# Side-chain swaps in a minibinder for nitrogen regulation protein NR(I)

The target is nitrogen regulation protein NR(I) from Symmachiella dynata.

Target sequence: MSMKPFCDRADTLIANYNTQHTVLIIDDDPDITLCLEMVLANYDVNVIRDYGGHFGAWDAAQNTPDVIITDIAMPNGDGQLVLQSVKSEQQTADIPVLVLTGQRDESLASQLRQLGAACILYKPVHYQSLLNEILKHVPLRKLHGAMANSNRT

Starting binder: PPEWLRRFRAWFARYKGQMPPEEVAATEALMERYANDRAGFTRAMKELSRNPAATIAQLKRER

Predicted starting complex, target first:
Amino acid sequence: MSMKPFCDRADTLIANYNTQHTVLIIDDDPDITLCLEMVLANYDVNVIRDYGGHFGAWDAAQNTPDVIITDIAMPNGDGQLVLQSVKSEQQTADIPVLVLTGQRDESLASQLRQLGAACILYKPVHYQSLLNEILKHVPLRKLHGAMANSNRT
Amino acid sequence: PPEWLRRFRAWFARYKGQMPPEEVAATEALMERYANDRAGFTRAMKELSRNPAATIAQLKRER
């Protein structure tokens, strides 16, 4: 079992110069994962896109991203699986999970917060608002000039 | 089996009871087919997640 300290990354200034953060996006709609990746293209970030909760939860365990954005209303009812799996494993339990949902249901929202969701956002997605929430949890470095252009393709 | 596959099988065993039976069977077929190809497995699992019906149909046709 990995015992790497969680707070180490927040206090490491040298890591800020040389460390690229990772964002995992899990949504069965490829337009949502693509649009968020395109908004994130202005930042120095590695984006992983998945389309289902089962493999998305596996990818979270393998890649230990800095933040996870997951849809909860995916086909096969596996949306809560991501949150449950991430929060039950020591190596991933501290990763903030931001939930997207089309269901404005306070009972569901309460359950997701109890499972450990860091934030609940509602569809239809306003991508700038979602980006702002991501930035509260991960100190992404905005790219300027030539670096921003090279990151777009 | 390679370590990545052993870890995936252990993870899968914990969660397969929450998956549709056809996707369980497809995942098992992919583990066997790509046992020595981690990148191929990853790509195939993402395609299964994106388009389950087409992927399942393709796997059945190749049996």

Every complex here was modeled, and every binding outcome is a prediction rather than a measurement.

## M45P and K46R

The first mutant changed two neighbors in the binder's third helix. M45 rested against the target's F55. K46 also touched F55, while forming salt bridges with the target's D50 and D59 and a hydrogen bond to the backbone of R49.

The pair was predicted to impair binding severely, and the starting design remained the baseline. No reliable complex emerged. Proline may have disrupted the helix, and arginine may have fit poorly despite keeping the charge.

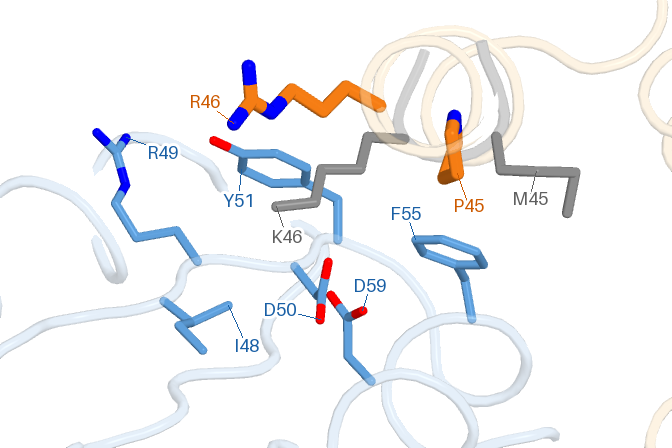
K46R and M45P laid onto the earlier pose, with old side chains in gray, new ones in orange, and target residues including D50, F55 and D59 in blue. Each close-up shows one of several predicted models, with close polar atoms joined by dashes; the text follows the consensus of the predictions, so the two can differ.

## F8R, M19N, K46Q and R50L

Binder F8, in the first helix, lay against the target's F55 and W58, and M19, in the following loop, touched H54. Binder K46 held its salt bridges, and R50 leaned on the target's Y51.

Expected affinity fell sharply, and the binder could not be placed with confidence. Burying a charge at position 8 and removing one at 46 were both plausible causes.

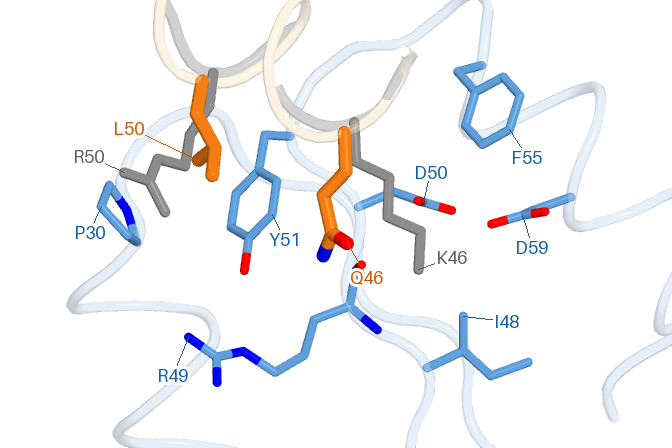
K46Q and R50L laid onto the earlier pose, near target D50, Y51, F55 and D59.

## K46Y

This swap put a neutral aromatic ring in place of the binder lysine that bridged the target's D50 and D59.

On its own, it was predicted to impair binding drastically, leaving no trustworthy arrangement to inspect. The site probably needed a slender side chain that could pass the target's F55 and deliver a positive charge to the aspartates.

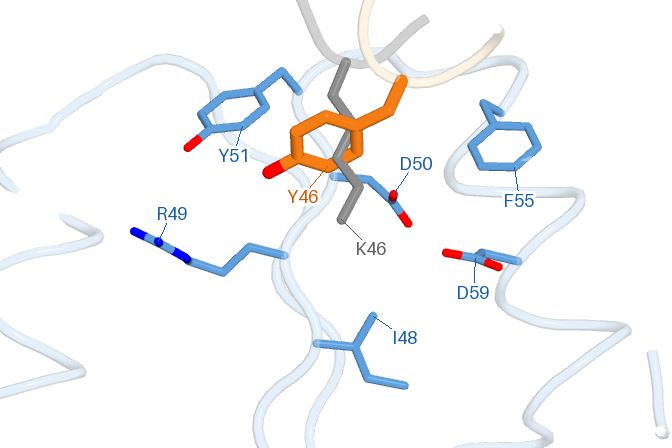
K46Y with target R49, D50, F55 and D59.

## R38L and M45E

Both swaps fell in the binder's third helix, where R38 grazed the target's Q62 and M45 covered F55.

The mutant was expected to reduce affinity. L38 made no lasting contact, while E45 stayed against F55 and hydrogen-bonded to the target's H54. Binder Y15 gained a hydrogen bond to E89, but K46 lost its salt bridge to D59. A carboxylate may have been unwelcome so near an aromatic, acidic patch.

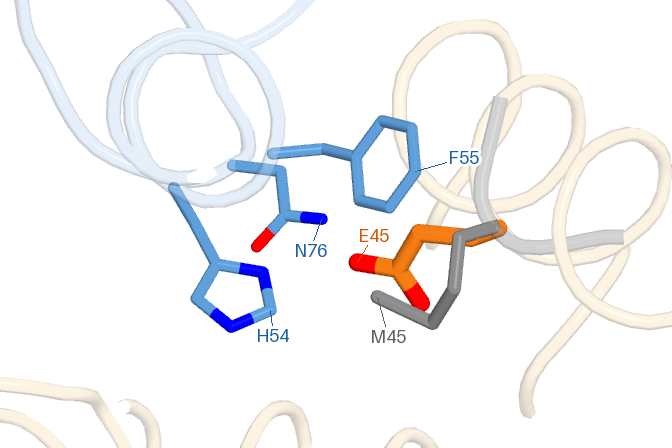
M45E with target H54, F55 and N76.

## E23Y and M45K

Binder E23, in the second helix, only brushed the target's N76. It became tyrosine, while M45, beside the target's F55, became lysine.

A large loss of affinity was predicted, with no dependable model of the complex. Both charges had now fared badly at position 45, suggesting that F55 preferred a nonpolar neighbor, although neither was tested alone.

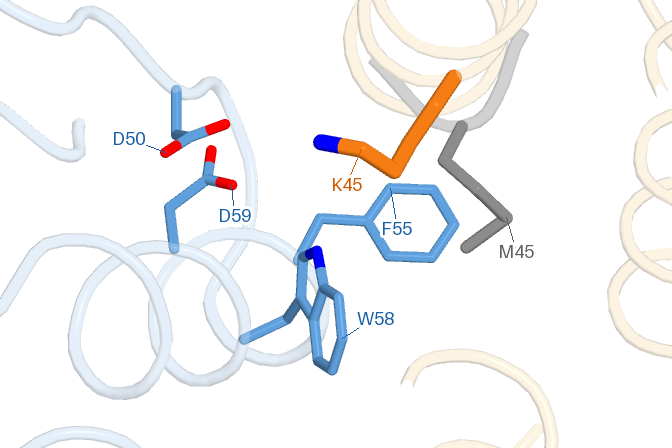
M45K with target D50, F55, W58 and D59.

## W11F and Y15F

In the binder's first helix, W11 nestled among the target's H54, A57 and W58. Y15 touched the target's L81 and hydrogen-bonded to S85.

Together, the swaps were predicted to improve binding, and this mutant became the baseline. F11 kept the tryptophan's partners, while F15 gave up the hydrogen bond and lay against H54 and L81. Smaller, less polar rings may have settled more easily onto this surface.

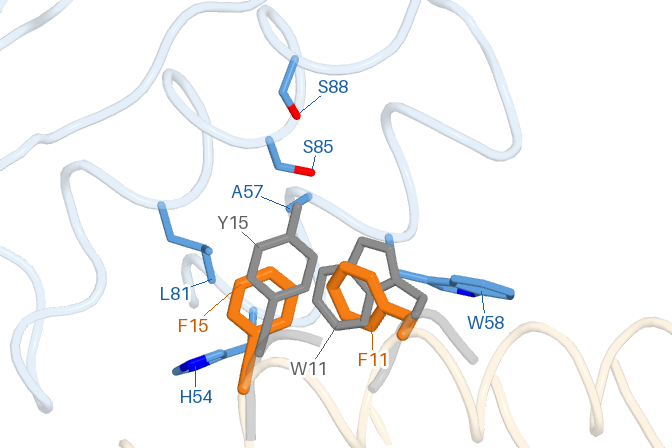
W11F and Y15F with target H54, A57, W58, L81 and S85.

## F8S, F11L, E23S and K46H

In the new baseline, binder F8 touched the target's F55 and W58, and F11 touched H54, A57 and W58. E23 hydrogen-bonded to the target's N76, and K46 bridged D50 and D59.

These swaps were expected to reduce affinity. S8 hydrogen-bonded to W58, L11 and S23 kept their predecessors' partners, and H46 scarcely reached the aspartates. The binder shifted: its F12 and F15 found new contacts, but R7, T42 and S49 lost their hold on the target's W58, F55 and Y51, respectively. Losing both the ring at 8 and the salt bridges likely loosened its seating.

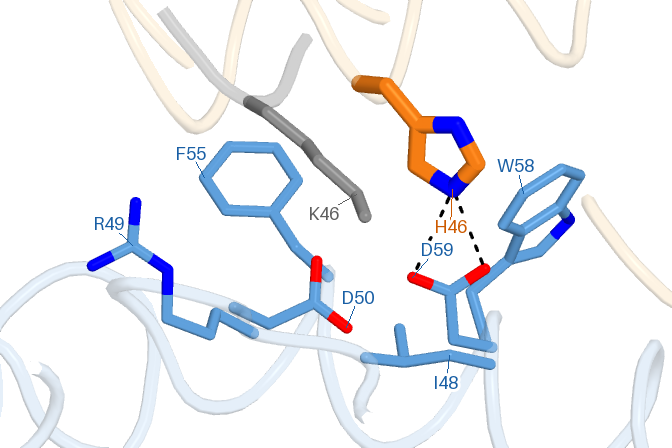
K46H with target D50, F55, W58 and D59.

## F8M

Here only binder F8 changed, exchanging the ring that met the target's F55 and W58 for a flexible, still hydrophobic chain.

The swap was predicted to impair binding greatly, and no convincing bound structure was found. Hydrophobicity alone seemed insufficient, so the flat, rigid shape of phenylalanine probably mattered against those target rings.

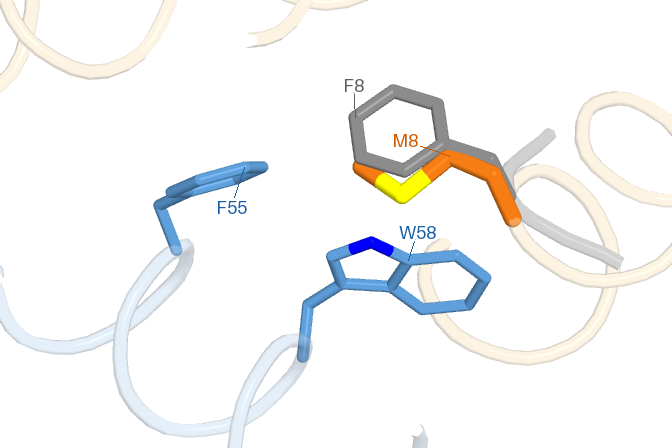
F8M with target F55 and W58.

## R7K, F15K, A29V and R38Q

Binder R7 lay along the target's W58, F15 touched H54 and L81, and R38 hydrogen-bonded to Q62. A29, in the binder's second helix, had no consistent target partner.

The combination was expected to enhance affinity, and all four swaps entered the baseline. K7 stayed on W58, K15 only skimmed H54, and neither V29 nor Q38 engaged the target steadily. The interface had thinned, so the contacts did not explain the gain.

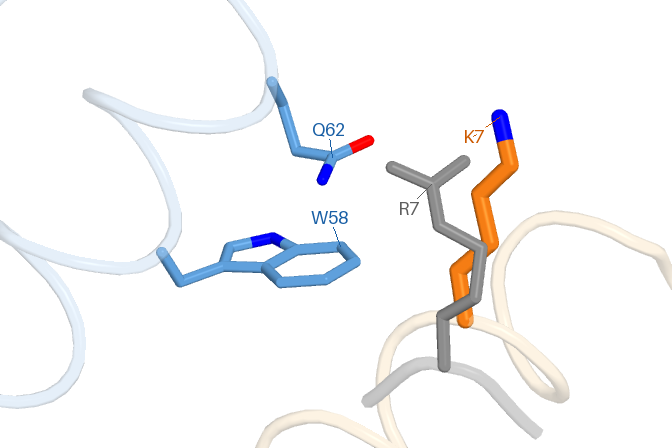
R7K with target W58 and Q62.

## K7R, A10P, K15R and E22D

Binder K7 rested on the target's W58, and K15 lightly touched H54. A10 and E22 had no regular contact with the target.

Predicted binding was impaired. R7 kept W58 and added a hydrogen bond to the target's Q62, R15 bonded to S85, and binder R14 formed a salt bridge with E89. P10 and D22 stayed uninvolved. However, binder F8 lost the target's F55, and R50 lost a contact with P30. Proline may have distorted the first helix enough to outweigh the new polar contacts.

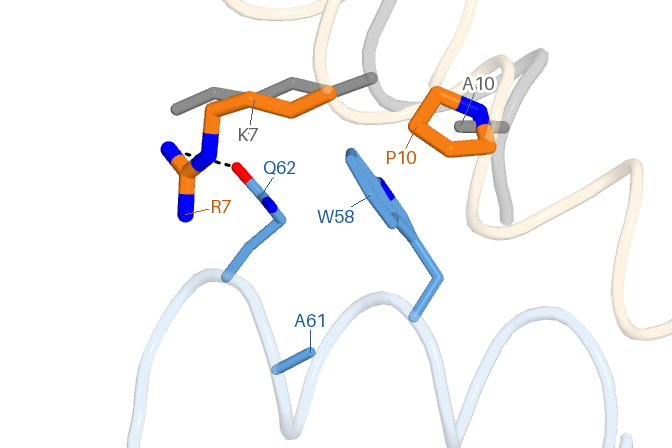
K7R and A10P with target W58, A61 and Q62.

## K7R and F11W

This mutant restored two starting residues in the binder's first helix, where K7 touched the target's W58 and F11 now touched H54 and W58.

The reversal was expected to reduce affinity. W11 reached the target's A57 as well, but R7 made only glancing contact with W58 and Q62. Binder K46 lost D59, and R50 lost P30. The bulkier pair may have nudged the third helix out of place, though either swap could have been responsible.

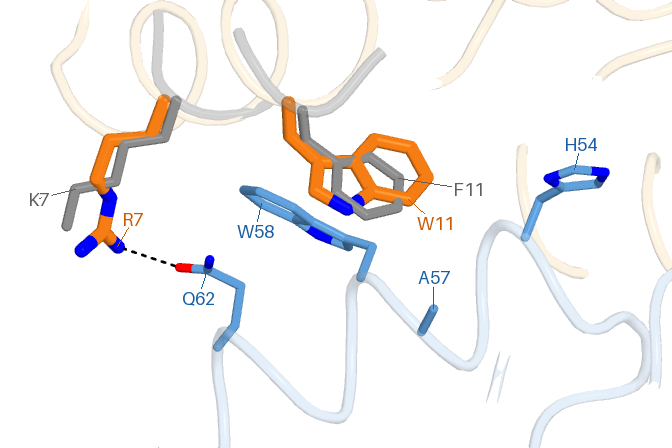
F11W and K7R with target H54, A57, W58 and Q62.

## R50H

Binder R50, in the third helix, lay against the target's P30 and Y51.

Histidine there was predicted to impair binding. H50 kept both partners, and binder K15 gained a hydrogen bond to S85, but binder S49 slipped off Y51. Arginine's length or charge may have helped seat this end of the helix.

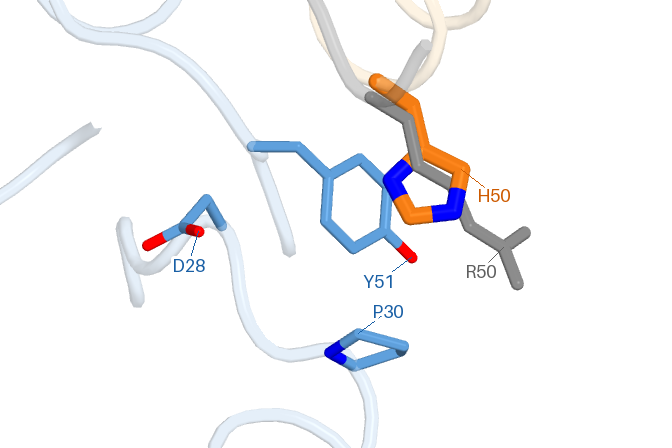
R50H with target D28, P30 and Y51.

## R14E and K15P

In this baseline, binder R14 had no persistent partner, and K15 just reached the target's H54.

Expected affinity was essentially unchanged, and the swaps were not kept. Neither E14 nor P15 made steady contact. This end of the first helix apparently contributed little at this stage, which could explain why it tolerated both a charge reversal and a proline.

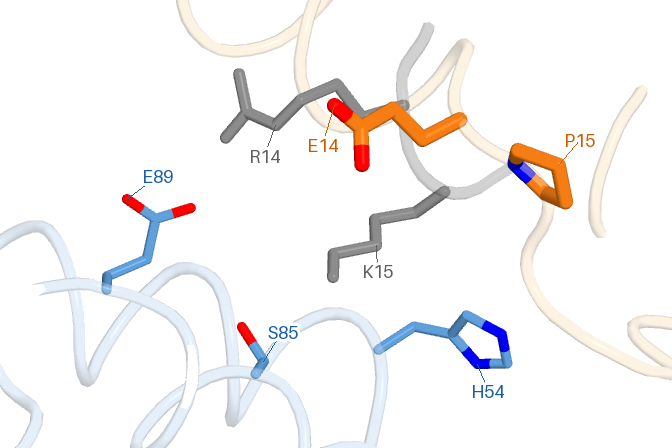
K15P and R14E with target H54, S85 and E89.

## F12H

Binder F12 sat in the first helix without any stable contact with the target.

This single swap was predicted to improve binding and joined the baseline. H12 had no steady target partner either, so direct contacts offered no explanation. An effect on the binder's own packing was one possibility.

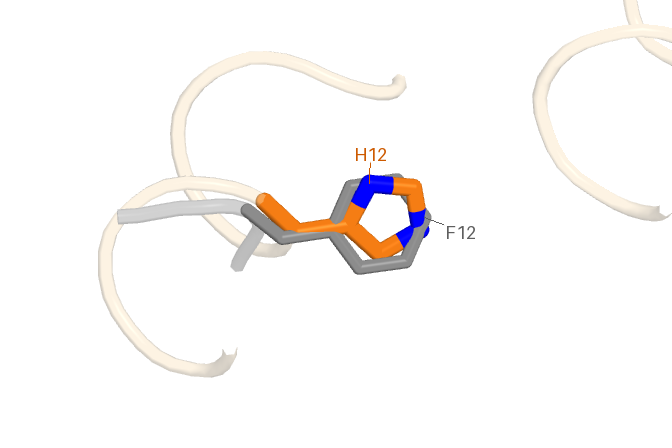
F12H, with no target residue close enough to be drawn.

## K15F and M19L

With H12 in place, binder K15 touched the target's L81 and hydrogen-bonded to S85. The binder's loop residue M19 rested on H54.

The two swaps were expected to enhance affinity and were carried forward. F15 lay against L81 and S85, while L19 touched both H54 and N76. Binder H12 now met H54 and hydrogen-bonded to it, and R14 bonded to S88, although P20 lost N76. The new side chains may have fit this region better together, since a ring at 15 had not been essential earlier.

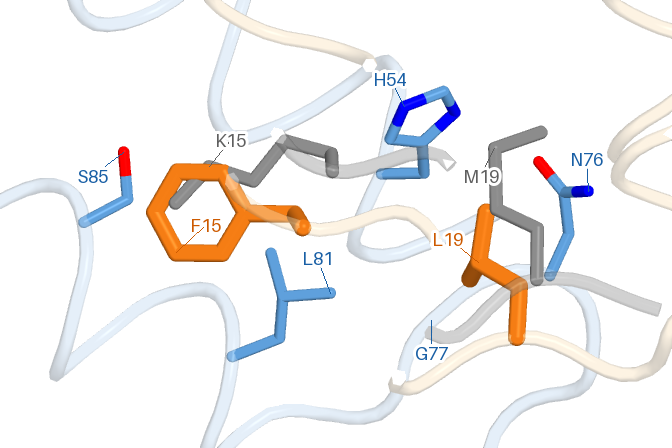
K15F and M19L with target H54, N76, L81 and S85.

## F8D and R50A

Binder F8 still sat against the target's F55 and W58, and R50 against Y51.

Predicted affinity dropped steeply, and the modeled binder found no reliable position. Aspartate likely suited the aromatic patch poorly, while alanine left little to cover Y51. The baseline stood.

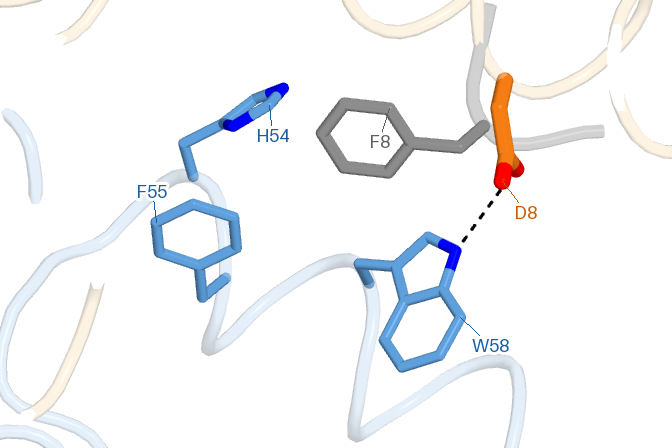
F8D with target H54, F55 and W58.

## What this target wants from a binder

The best design was the K15F and M19L mutant, predicted to bind far better than the start. Overall, it carried R7K, W11F, F12H, Y15F, M19L, A29V and R38Q.

Final binder: PPEWLRKFRAFHARFKGQLPPEEVAATEVLMERYANDQAGFTRAMKELSRNPAATIAQLKRER

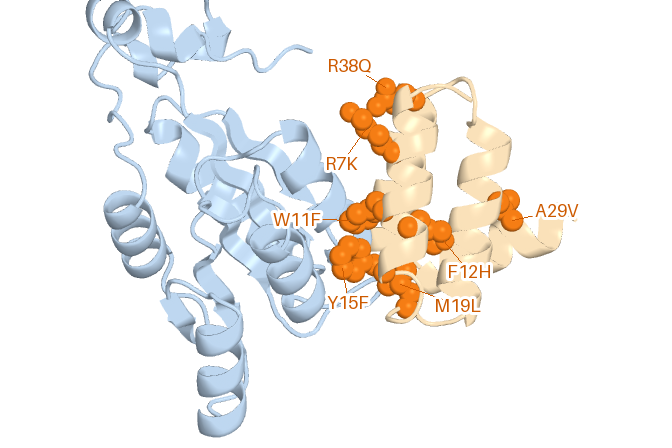
The final complex, with the target in pale blue, the binder in pale orange, and side chains that differ from the start as orange spheres.

The predictions favored covering the target's F55 and W58 with phenylalanine at binder position 8, supported by F41, T42 and a nonpolar M45 around F55. They also favored lysine at 46, reaching the target's D50 and D59, and arginine at 50, lying with S49 against Y51. Single swaps at 8, 46 and 50 each lowered predicted affinity.

Around the target's H54, A57 and W58, the preferred binder had lysine at 7, phenylalanine at 11 and histidine at 12, and only the histidine's benefit was isolated. Binder F15 and L19 extended the nonpolar cover toward L81 and N76, with R14, Q18 and E23 making polar contacts at the rim. Position 15 was comparatively forgiving.

The predictions argued against losing the ring at 8, replacing K46 even with another basic residue, and shortening R50. Charges at 45 and prolines at 10 or 45 also appeared only in poorer mutants, though always alongside other swaps. Extra hydrogen bonds were a weak guide, since several mutants gained them and still lost predicted affinity as contacts near the target's F55, Y51 or D59 slipped.